# Substitutions at the interface between a minibinder and CtsR

CtsR is a transcriptional regulator that represses heat-shock genes in Bacillota. The site here is a largely hydrophobic helical surface, bordered by a leucine-rich loop and flanked by arginines.

Target sequence: MRNVSDIIEQYLKSMLLESPQGLVEIQRNDLADRFSCVPSQINYVISTRFTLEKGYVVESKRGGGGYIRIQRIQLPAQHAIHTHLHQSIGEEISQSAAEGLIYQLEEAHFLSKREAGLMKAALSRDTLLLKLPYRDQLRARLLKAMLISLLAAK

Starting binder: MSEPTAEQLREVRYQVYKSVARSYAEANGEEFDPSDVPRSSLWPGLFDSLSGRTYEILRRFARIFDRVIEELLEEQQ

Backbone model:
């Protein structure tokens, strides 16, 4: 049986899947009321389940009109993968942003679990022992090349 | 900050091979032995003991990394 945190996560993921822009904006109190929980549990779910390393960007605003805005990283259509990867990755990428893209590609079944794991191991800051900005520049080059190779073969 | 040296880039290459080999072994429930990945890894055949589709992916990644490193070294010239 799922706990309430898993239920909240699935609800938000479903809304994100149905959103054309991969964007959801919800009042924090509306979520708390819907799931009969305290706002701190909503904050916990957002901070642990919707991270940059999982391909989400979160904004939140406190106050009487508080909201949570979640943006999922957009994935390219199959025919546009090559162009999109060059534009979306750019010349530098952080480890968190790279892992977020890999996570979303794995979730969409463009990458197997094994492929995603090997890529993350290769791109870790503990592997790429260089100083910034060269570490993030190398990560971007490697990520683009690996994805072009793996996705072009499918 | 100074640009990476050729020695630093070769060390990163070795670390990538080692990290990928560790990840593969751990995914198979195996214990990783760092001595299985010698520093003279000029040859993608280091992964010859690995089988199936993952071996091909590891060789492909090794070629990609070597090419990227060569490009970076040329750009510094």
């Amino acid at each position: 049986m799922r706990n309430v945190s898993d239920i909240i996560e699935q609800y938000l993921k479903s809304m994100l899947l149905e959103s054309p822009q991969g964007l959801v904006e919800i009042q924090r109190n509306d979520l708390a009321d819907r799931f009969s929980c305290v706002p701190s549990q909503i904050n916990y779910v957002i901070s642990t389940r919707f991270t940059l390393e999982k391909g989400y960007v979160v904004e939140s605003k406190r106050g009487g009109g508080g909201y949570i805005r979640i943006q999922r990283i957009q994935l390219p259509a199959q025919h546009a993968i090559h162009t999109h990867l060059h534009q979306s990755i750019g010349e530098e990428i952080s480890q968190s942003a790279a892992e977020g893209l890999i996570y979303q590609l794995e979730e969409a079944h463009f990458l197997s679990k094994r492929e995603a794991g090997l890529m993350k191991a290769a791109l870790s800051r503990d592997t790429l022992l260089l100083k910034l900005p060269y570490r993030d520049q190398l990560r971007a080059r490697l990520l683009k090349a690996m994805l072009i190779s793996l996705l072009a073969a499918k | 900050m100074s640009e990476p040296t050729a020695e630093q880039l070769r060390e990163v290459r070795y670390q990538v091979y080692k990290s990928v080999a560790r990840s593969y072994a751990e995914a198979n429930g195996e214990e990783f032995d760092p001595s299985d990945v010698p520093r003279s890894s000029l040859w993608p055949g280091l992964f010859d003991s690995l089988s199936g589709r993952t071996y091909e992916i590891l060789r492909r990644f090794a070629r990609i990394f070597d090419r990227v490193i060569e490009e970076l070294l040329e750009e510094q010239q």

The binder has 77 residues, so every residue numbered above 100 belongs to CtsR. Binder helix 1 runs from the target's T127–L130 loop past A122 to R114, while helix 2 crosses L118, M146 and L142 to reach R141. All structures and outcomes come from computational prediction, and real binding may differ.

## E3->K and A27->L

E3, in the binder's N-terminal loop, rests against Y134, and A27 in helix 1 meets R114. The variant ranks higher and becomes the current lead. K3 keeps the Y134 contact, while L27 reaches L118 as well as R114, and V20 also gains L118. Better burial of that target leucine is a plausible reason, although neither substitution is tested alone.

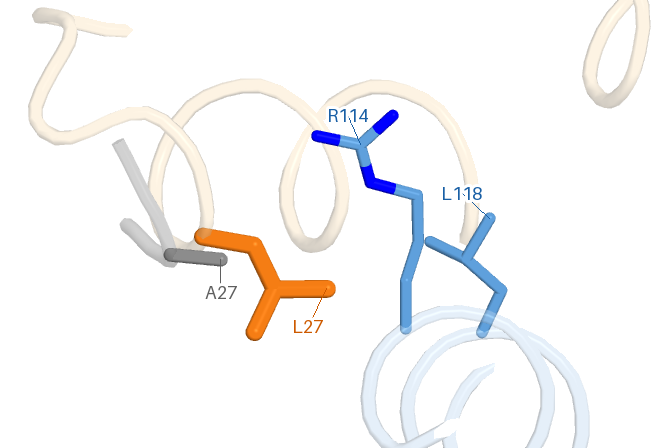
A27->L beside R114 and L118, with the old side chain gray, the new one orange and target residues blue. Each close-up shows one of several predicted models, with close polar atoms joined by dashes; some don't hold up in repeat predictions, and the text doesn't count them.

## L58->I and E75->D

In helix 2, L58 grazes L118 and E75 forms a salt bridge with R141. Predicted binding is reduced. Both contacts survive, but V20 and Y24 lose L118, and Y24 also leaves R114. These conservative changes may shift how the neighbouring helix sits.

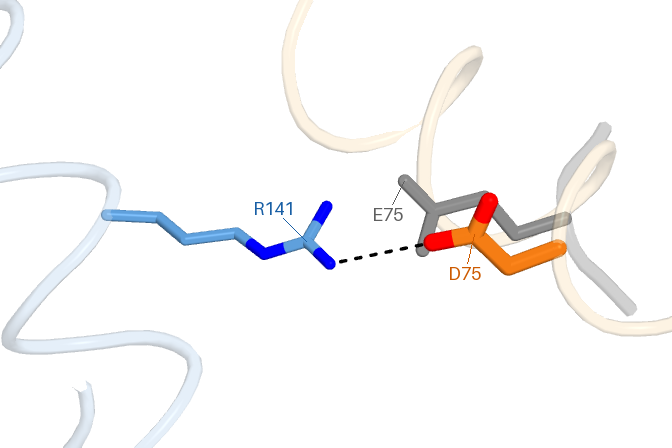
E75->D beside target R141.

## S23->W and E75->W

S23 in helix 1 lies just within reach of G117, L118 and A121, while E75 pairs with R141. The modelled interface deteriorates sharply. W23 contacts those three residues and R114, but Y24 loses R114 and L118, and W75 lies against R141 without a salt bridge. Crowding, lost charge pairing or both could be responsible.

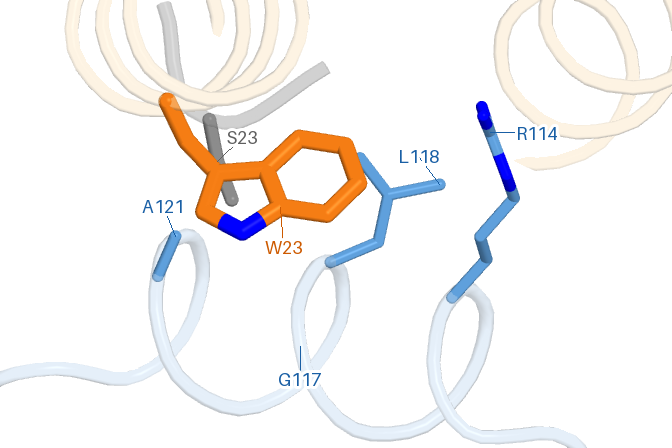
S23->W with target R114, G117, L118 and A121.

## S2->Y, S19->Y and V68->E

S2 brushes Y134, S19 hydrogen-bonds to T127 and the A121 backbone, and V68 sits against R141 and L142. This combination is predicted to be strongly deleterious. Y2 reaches K131, Y19 trades the serine's bonds for one to the L118 backbone, and E68 pairs with R141. The new interactions probably cannot offset a large ring in a tight space and a carboxylate beside hydrophobic L142.

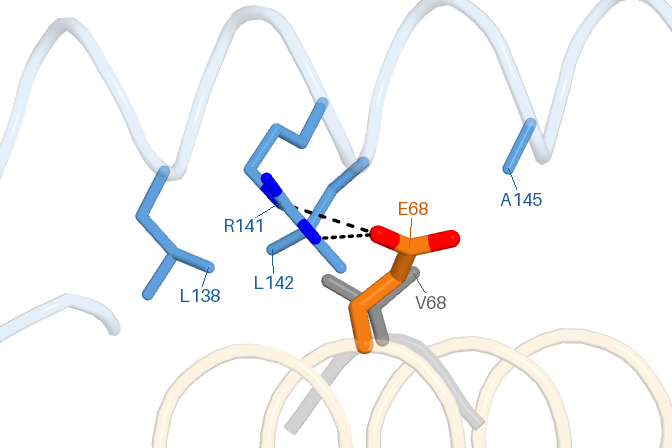
V68->E among target L138, R141, L142 and A145.

## S19->W, N28->Y and I69->L

S19 bonds to A121 and T127, N28 bonds to R114, and I69 touches L138. The variant ranks far lower. L69 retains L138, but Y28 has no stable partner, and W19 lies across L118, A121 and A122 without the serine's hydrogen bonds. V16 loses A122 and T127, suggesting that the indole props helix 1 away from the target.

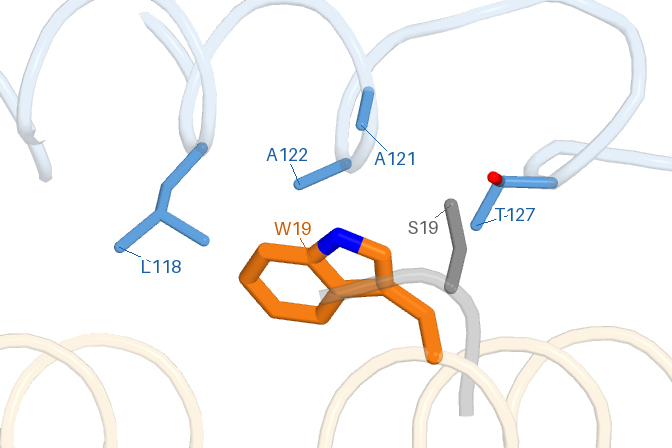
S19->W with target L118, A121, A122 and T127.

## Q8->I, N28->W and I57->Y

Q8 skims L130, N28 hydrogen-bonds to R114, and I57 in helix 2 contacts E115 and L118. Together the substitutions are predicted to destabilize the complex severely. The binder cannot be placed reliably, so there are no contacts to explain why.

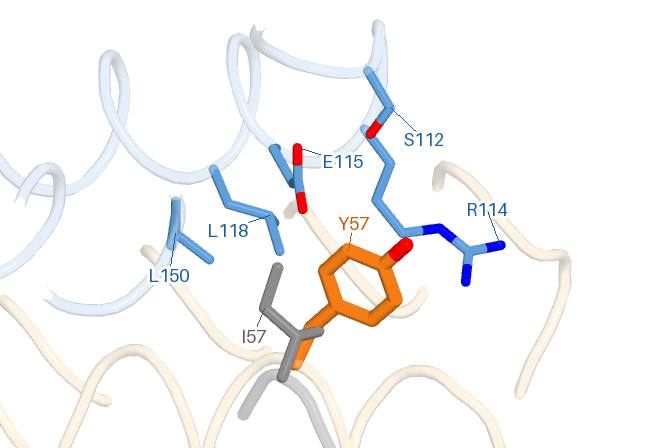
I57->Y, overlaid on the current lead's pose, near target S112, R114, E115, L118 and L150.

## V12->L, L27->A and I57->V

V12 nestles against L128, L129 and L130, L27 covers R114 and L118, and I57 meets E115 and L118. Predicted binding is greatly reduced. L12 exchanges L129 for L138, both shortened side chains largely disengage, and F65 loses A122 and M146. Thinner packing around L118 and displacement by the larger L12 may both contribute.

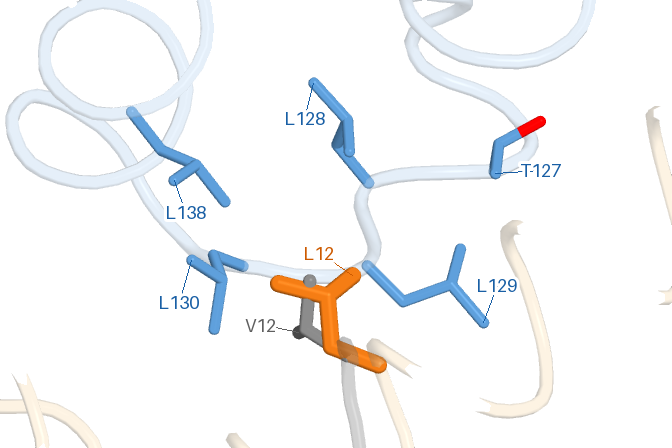
V12->L beside the target's T127–L130 loop and L138.

## V16->L, S23->R and Y24->S

Along helix 1, V16 contacts A122 and T127, S23 scarcely reaches the target, and Y24 leans on R114 and L118. The modelled interface improves, making this the current lead. L16 extends to L128 and L142, and R23 lies along L118 and A121, while S24 keeps only glancing contact. Leucine probably fills hydrophobic space that valine leaves open, and arginine's aliphatic stem may compensate for the missing ring, but their contributions cannot be separated.

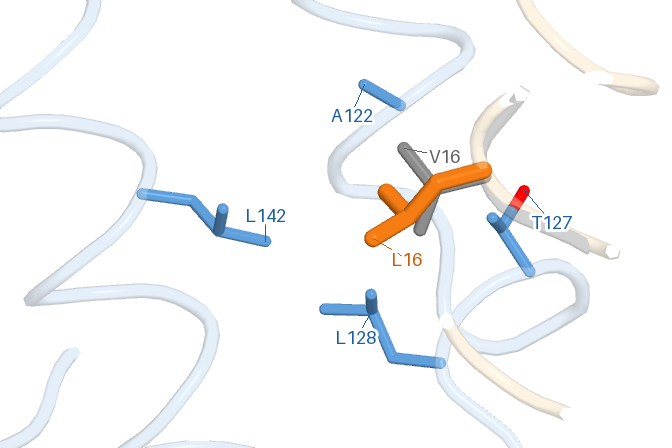
V16->L among target A122, T127, L128 and L142.

## S19->A, I57->T and F61->L

S19 hydrogen-bonds to T127, I57 touches L118, and F61 spans L118, M119, M146 and L150. The set is predicted to be neutral and is not carried forward. A19 still fits against A121 and T127, T57 meets E115 and L118, and L61 keeps L118 and M146. Set beside the aromatic variants, this suggests that small size matters more at position 19 than the hydroxyl.

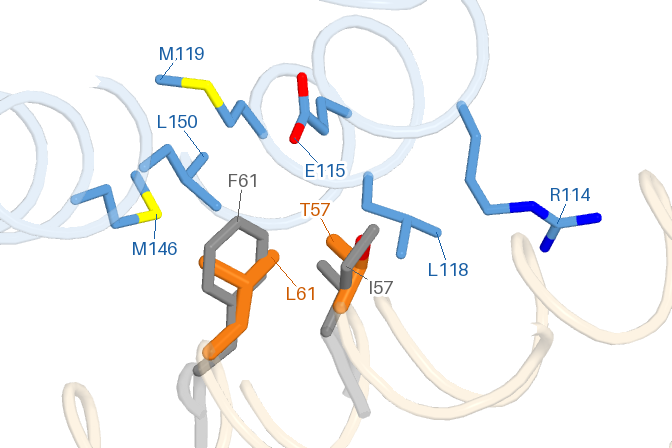
F61->L and I57->T with target R114, E115, L118, M119, M146 and L150.

## Y17->A and T54->R

Y17 has no persistent target contact, and T54 in helix 2 adjoins R114. The ranking hardly moves, and the current lead stays. A17 remains off the interface, while R54 makes a backbone hydrogen bond with R114. Bringing like charges together may cancel any gain.

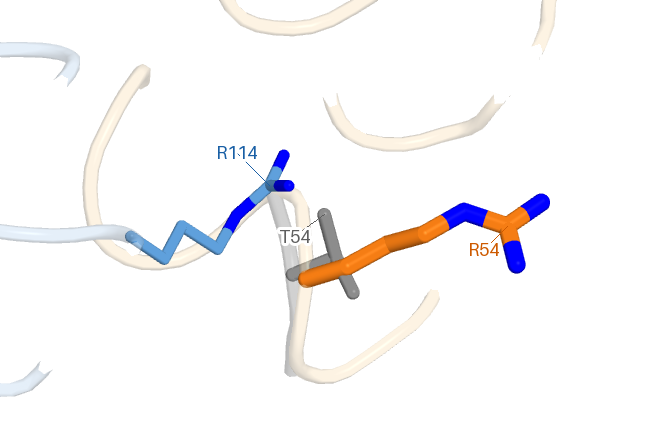
T54->R beside target R114.

## I57->T and I64->V

I57 rests on L118, and I64 on A145 and M146. Predicted binding is essentially unchanged, and neither substitution is kept. T57 contacts R114, E115 and L118, and V64 holds both its partners, so smaller branched side chains appear sufficient here.

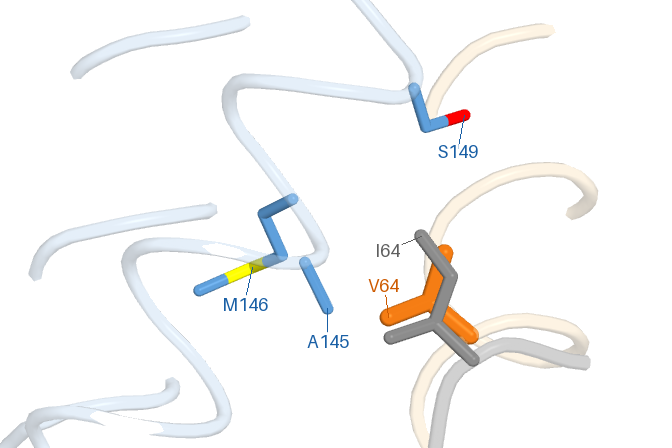
I64->V with target A145, M146 and S149.

## T54->E and I57->Y

T54 contacts R114, and I57 contacts L118. This variant ranks about level with the current lead, which is retained. E54 touches R114 without forming a salt bridge. Y57 leaves L118 for R114, E115 and L150, hydrogen-bonding to E115, but the bonds from S19 to T127 and from R60 to the S149 backbone disappear. Gains and losses may balance.

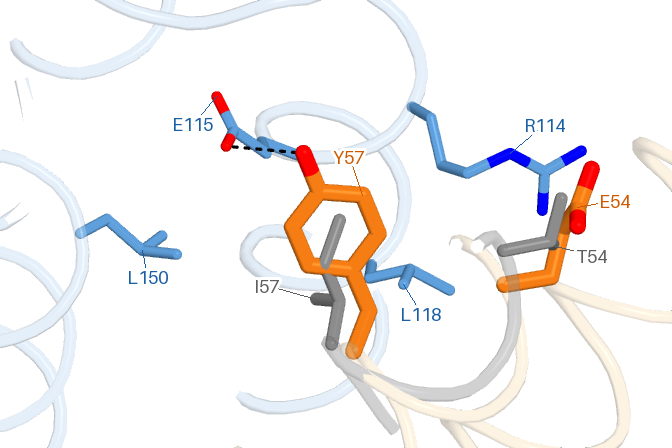
I57->Y and T54->E near target R114, E115, L118 and L150.

## P4->V, V20->Y and L27->Y

P4 lies against L130 and Y134, V20 against A122, and L27 against R114. The substitutions are predicted to be deleterious. V4 loses L130, Y27 stays on R114, and Y20 moves to L118, bonding to its backbone. L16 loses L128 and L142, and S19 its T127 bond, as though added bulk unseats helix 1.

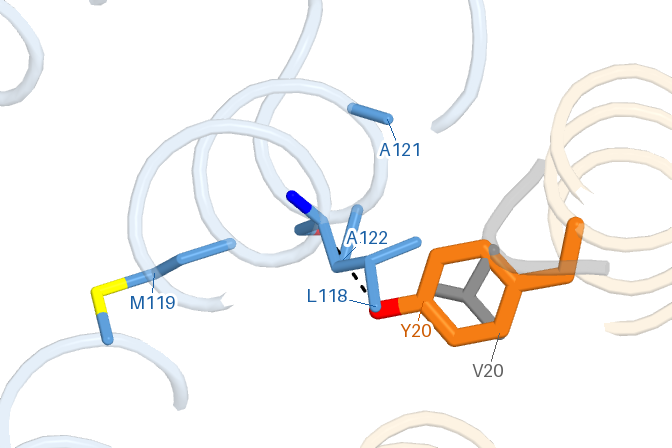
V20->Y with target L118, M119, A121 and A122.

## N28->Q and E71->D

At opposite ends of the site, N28 hydrogen-bonds to R114 and E71 forms a salt bridge with R141. The modelled interface fares about the same, leaving the current lead in place. Both new residues only graze their arginines. These peripheral bonds probably contribute little, perhaps because water competes for them and E75 still pairs with R141.

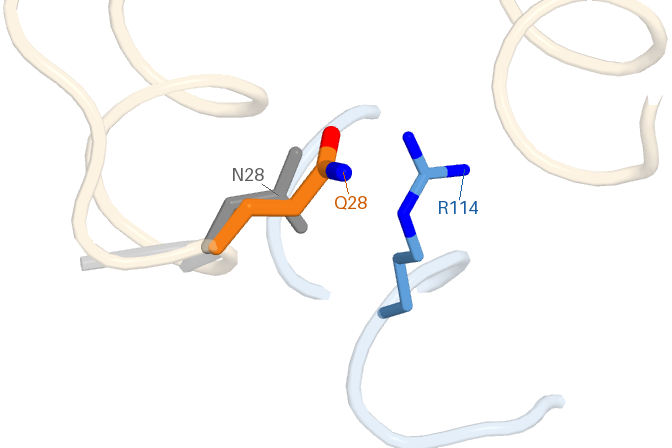
N28->Q beside target R114.

## R23->Q and V68->I

R23 lies along L118 and A121, while V68 meets R141 and L142. Predicted binding shows no real change, and the pair is not adopted. Q23 keeps both contacts and adds G117, and I68 preserves valine's partners. Position 23 therefore seems not to need a positive charge.

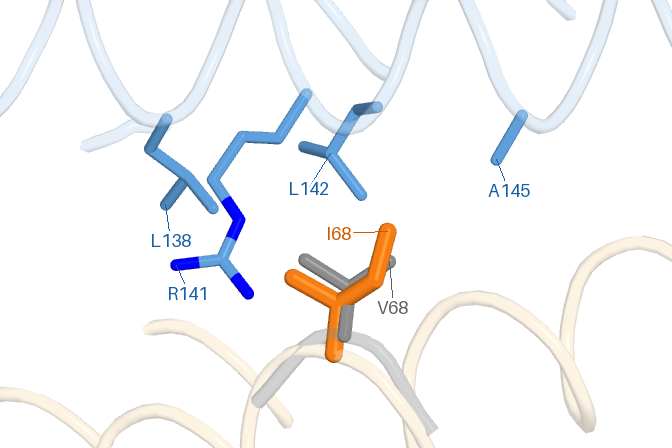
V68->I among target L138, R141, L142 and A145.

## K3->Q, L27->V and I64->S

K3 touches Y134, L27 touches R114, and I64 covers A145 and M146. The net effect is predicted to be neutral, so the current lead stands. Q3 and V27 keep their partners, while S64 retains only A145. Coverage of M146 by F61 and F65 may explain this tolerance.

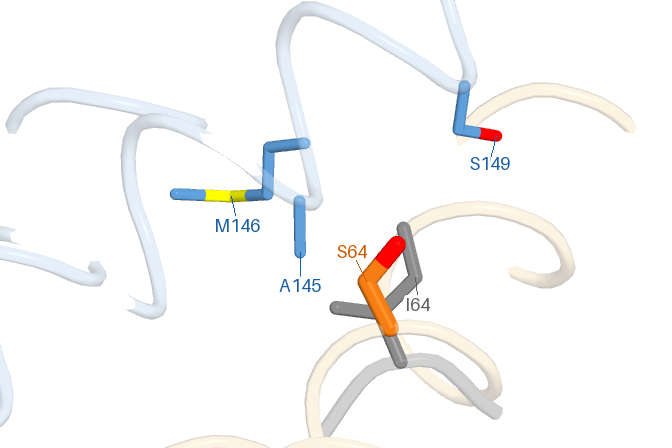
I64->S with target A145, M146 and S149.

## The final design and what CtsR wants

The best design carries E3->K, V16->L, S23->R, Y24->S and A27->L. It ranks far higher than the start, and its interface is predicted with confidence.

Final binder: MSKPTAEQLREVRYQLYKSVARRSAELNGEEFDPSDVPRSSLWPGLFDSLSGRTYEILRRFARIFDRVIEELLEEQQ

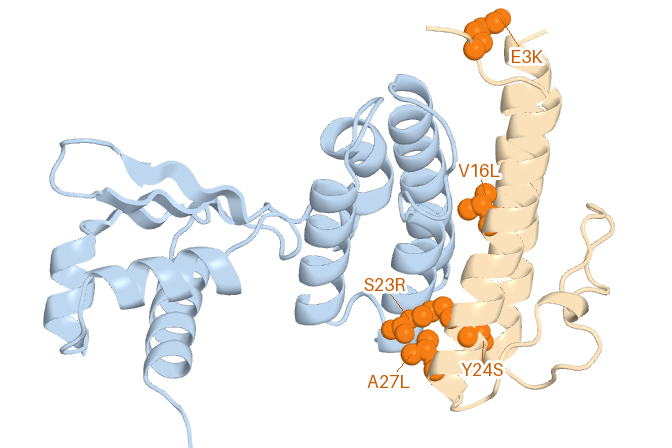
The final complex, with CtsR pale blue, the binder pale orange and side chains that differ from the start as orange spheres.

Because substitutions always come in groups, preferences at single positions are inferences. The predictions favor a closely seated helix 1, with valine at 12 against the target loop, leucine at 16 reaching L128 and L142, serine or alanine at 19, and compact valine at 20. A long, flexible side chain suits position 23, and leucine or valine suits 27.

On helix 2, they favor hydrophobic residues at 61, 65 and 68 over the L118, M146 and L142 surface, with glutamate at 75 facing R141. Positions 54, 57, 64 and 71 tolerate some variation.

The changes to avoid, as modelled, are aromatic bulk at 19, 20 or 23, a charge at 68, and trimming 27 and 57 while enlarging 12. An added contact or hydrogen bond seems to help little when it disturbs the packing around it.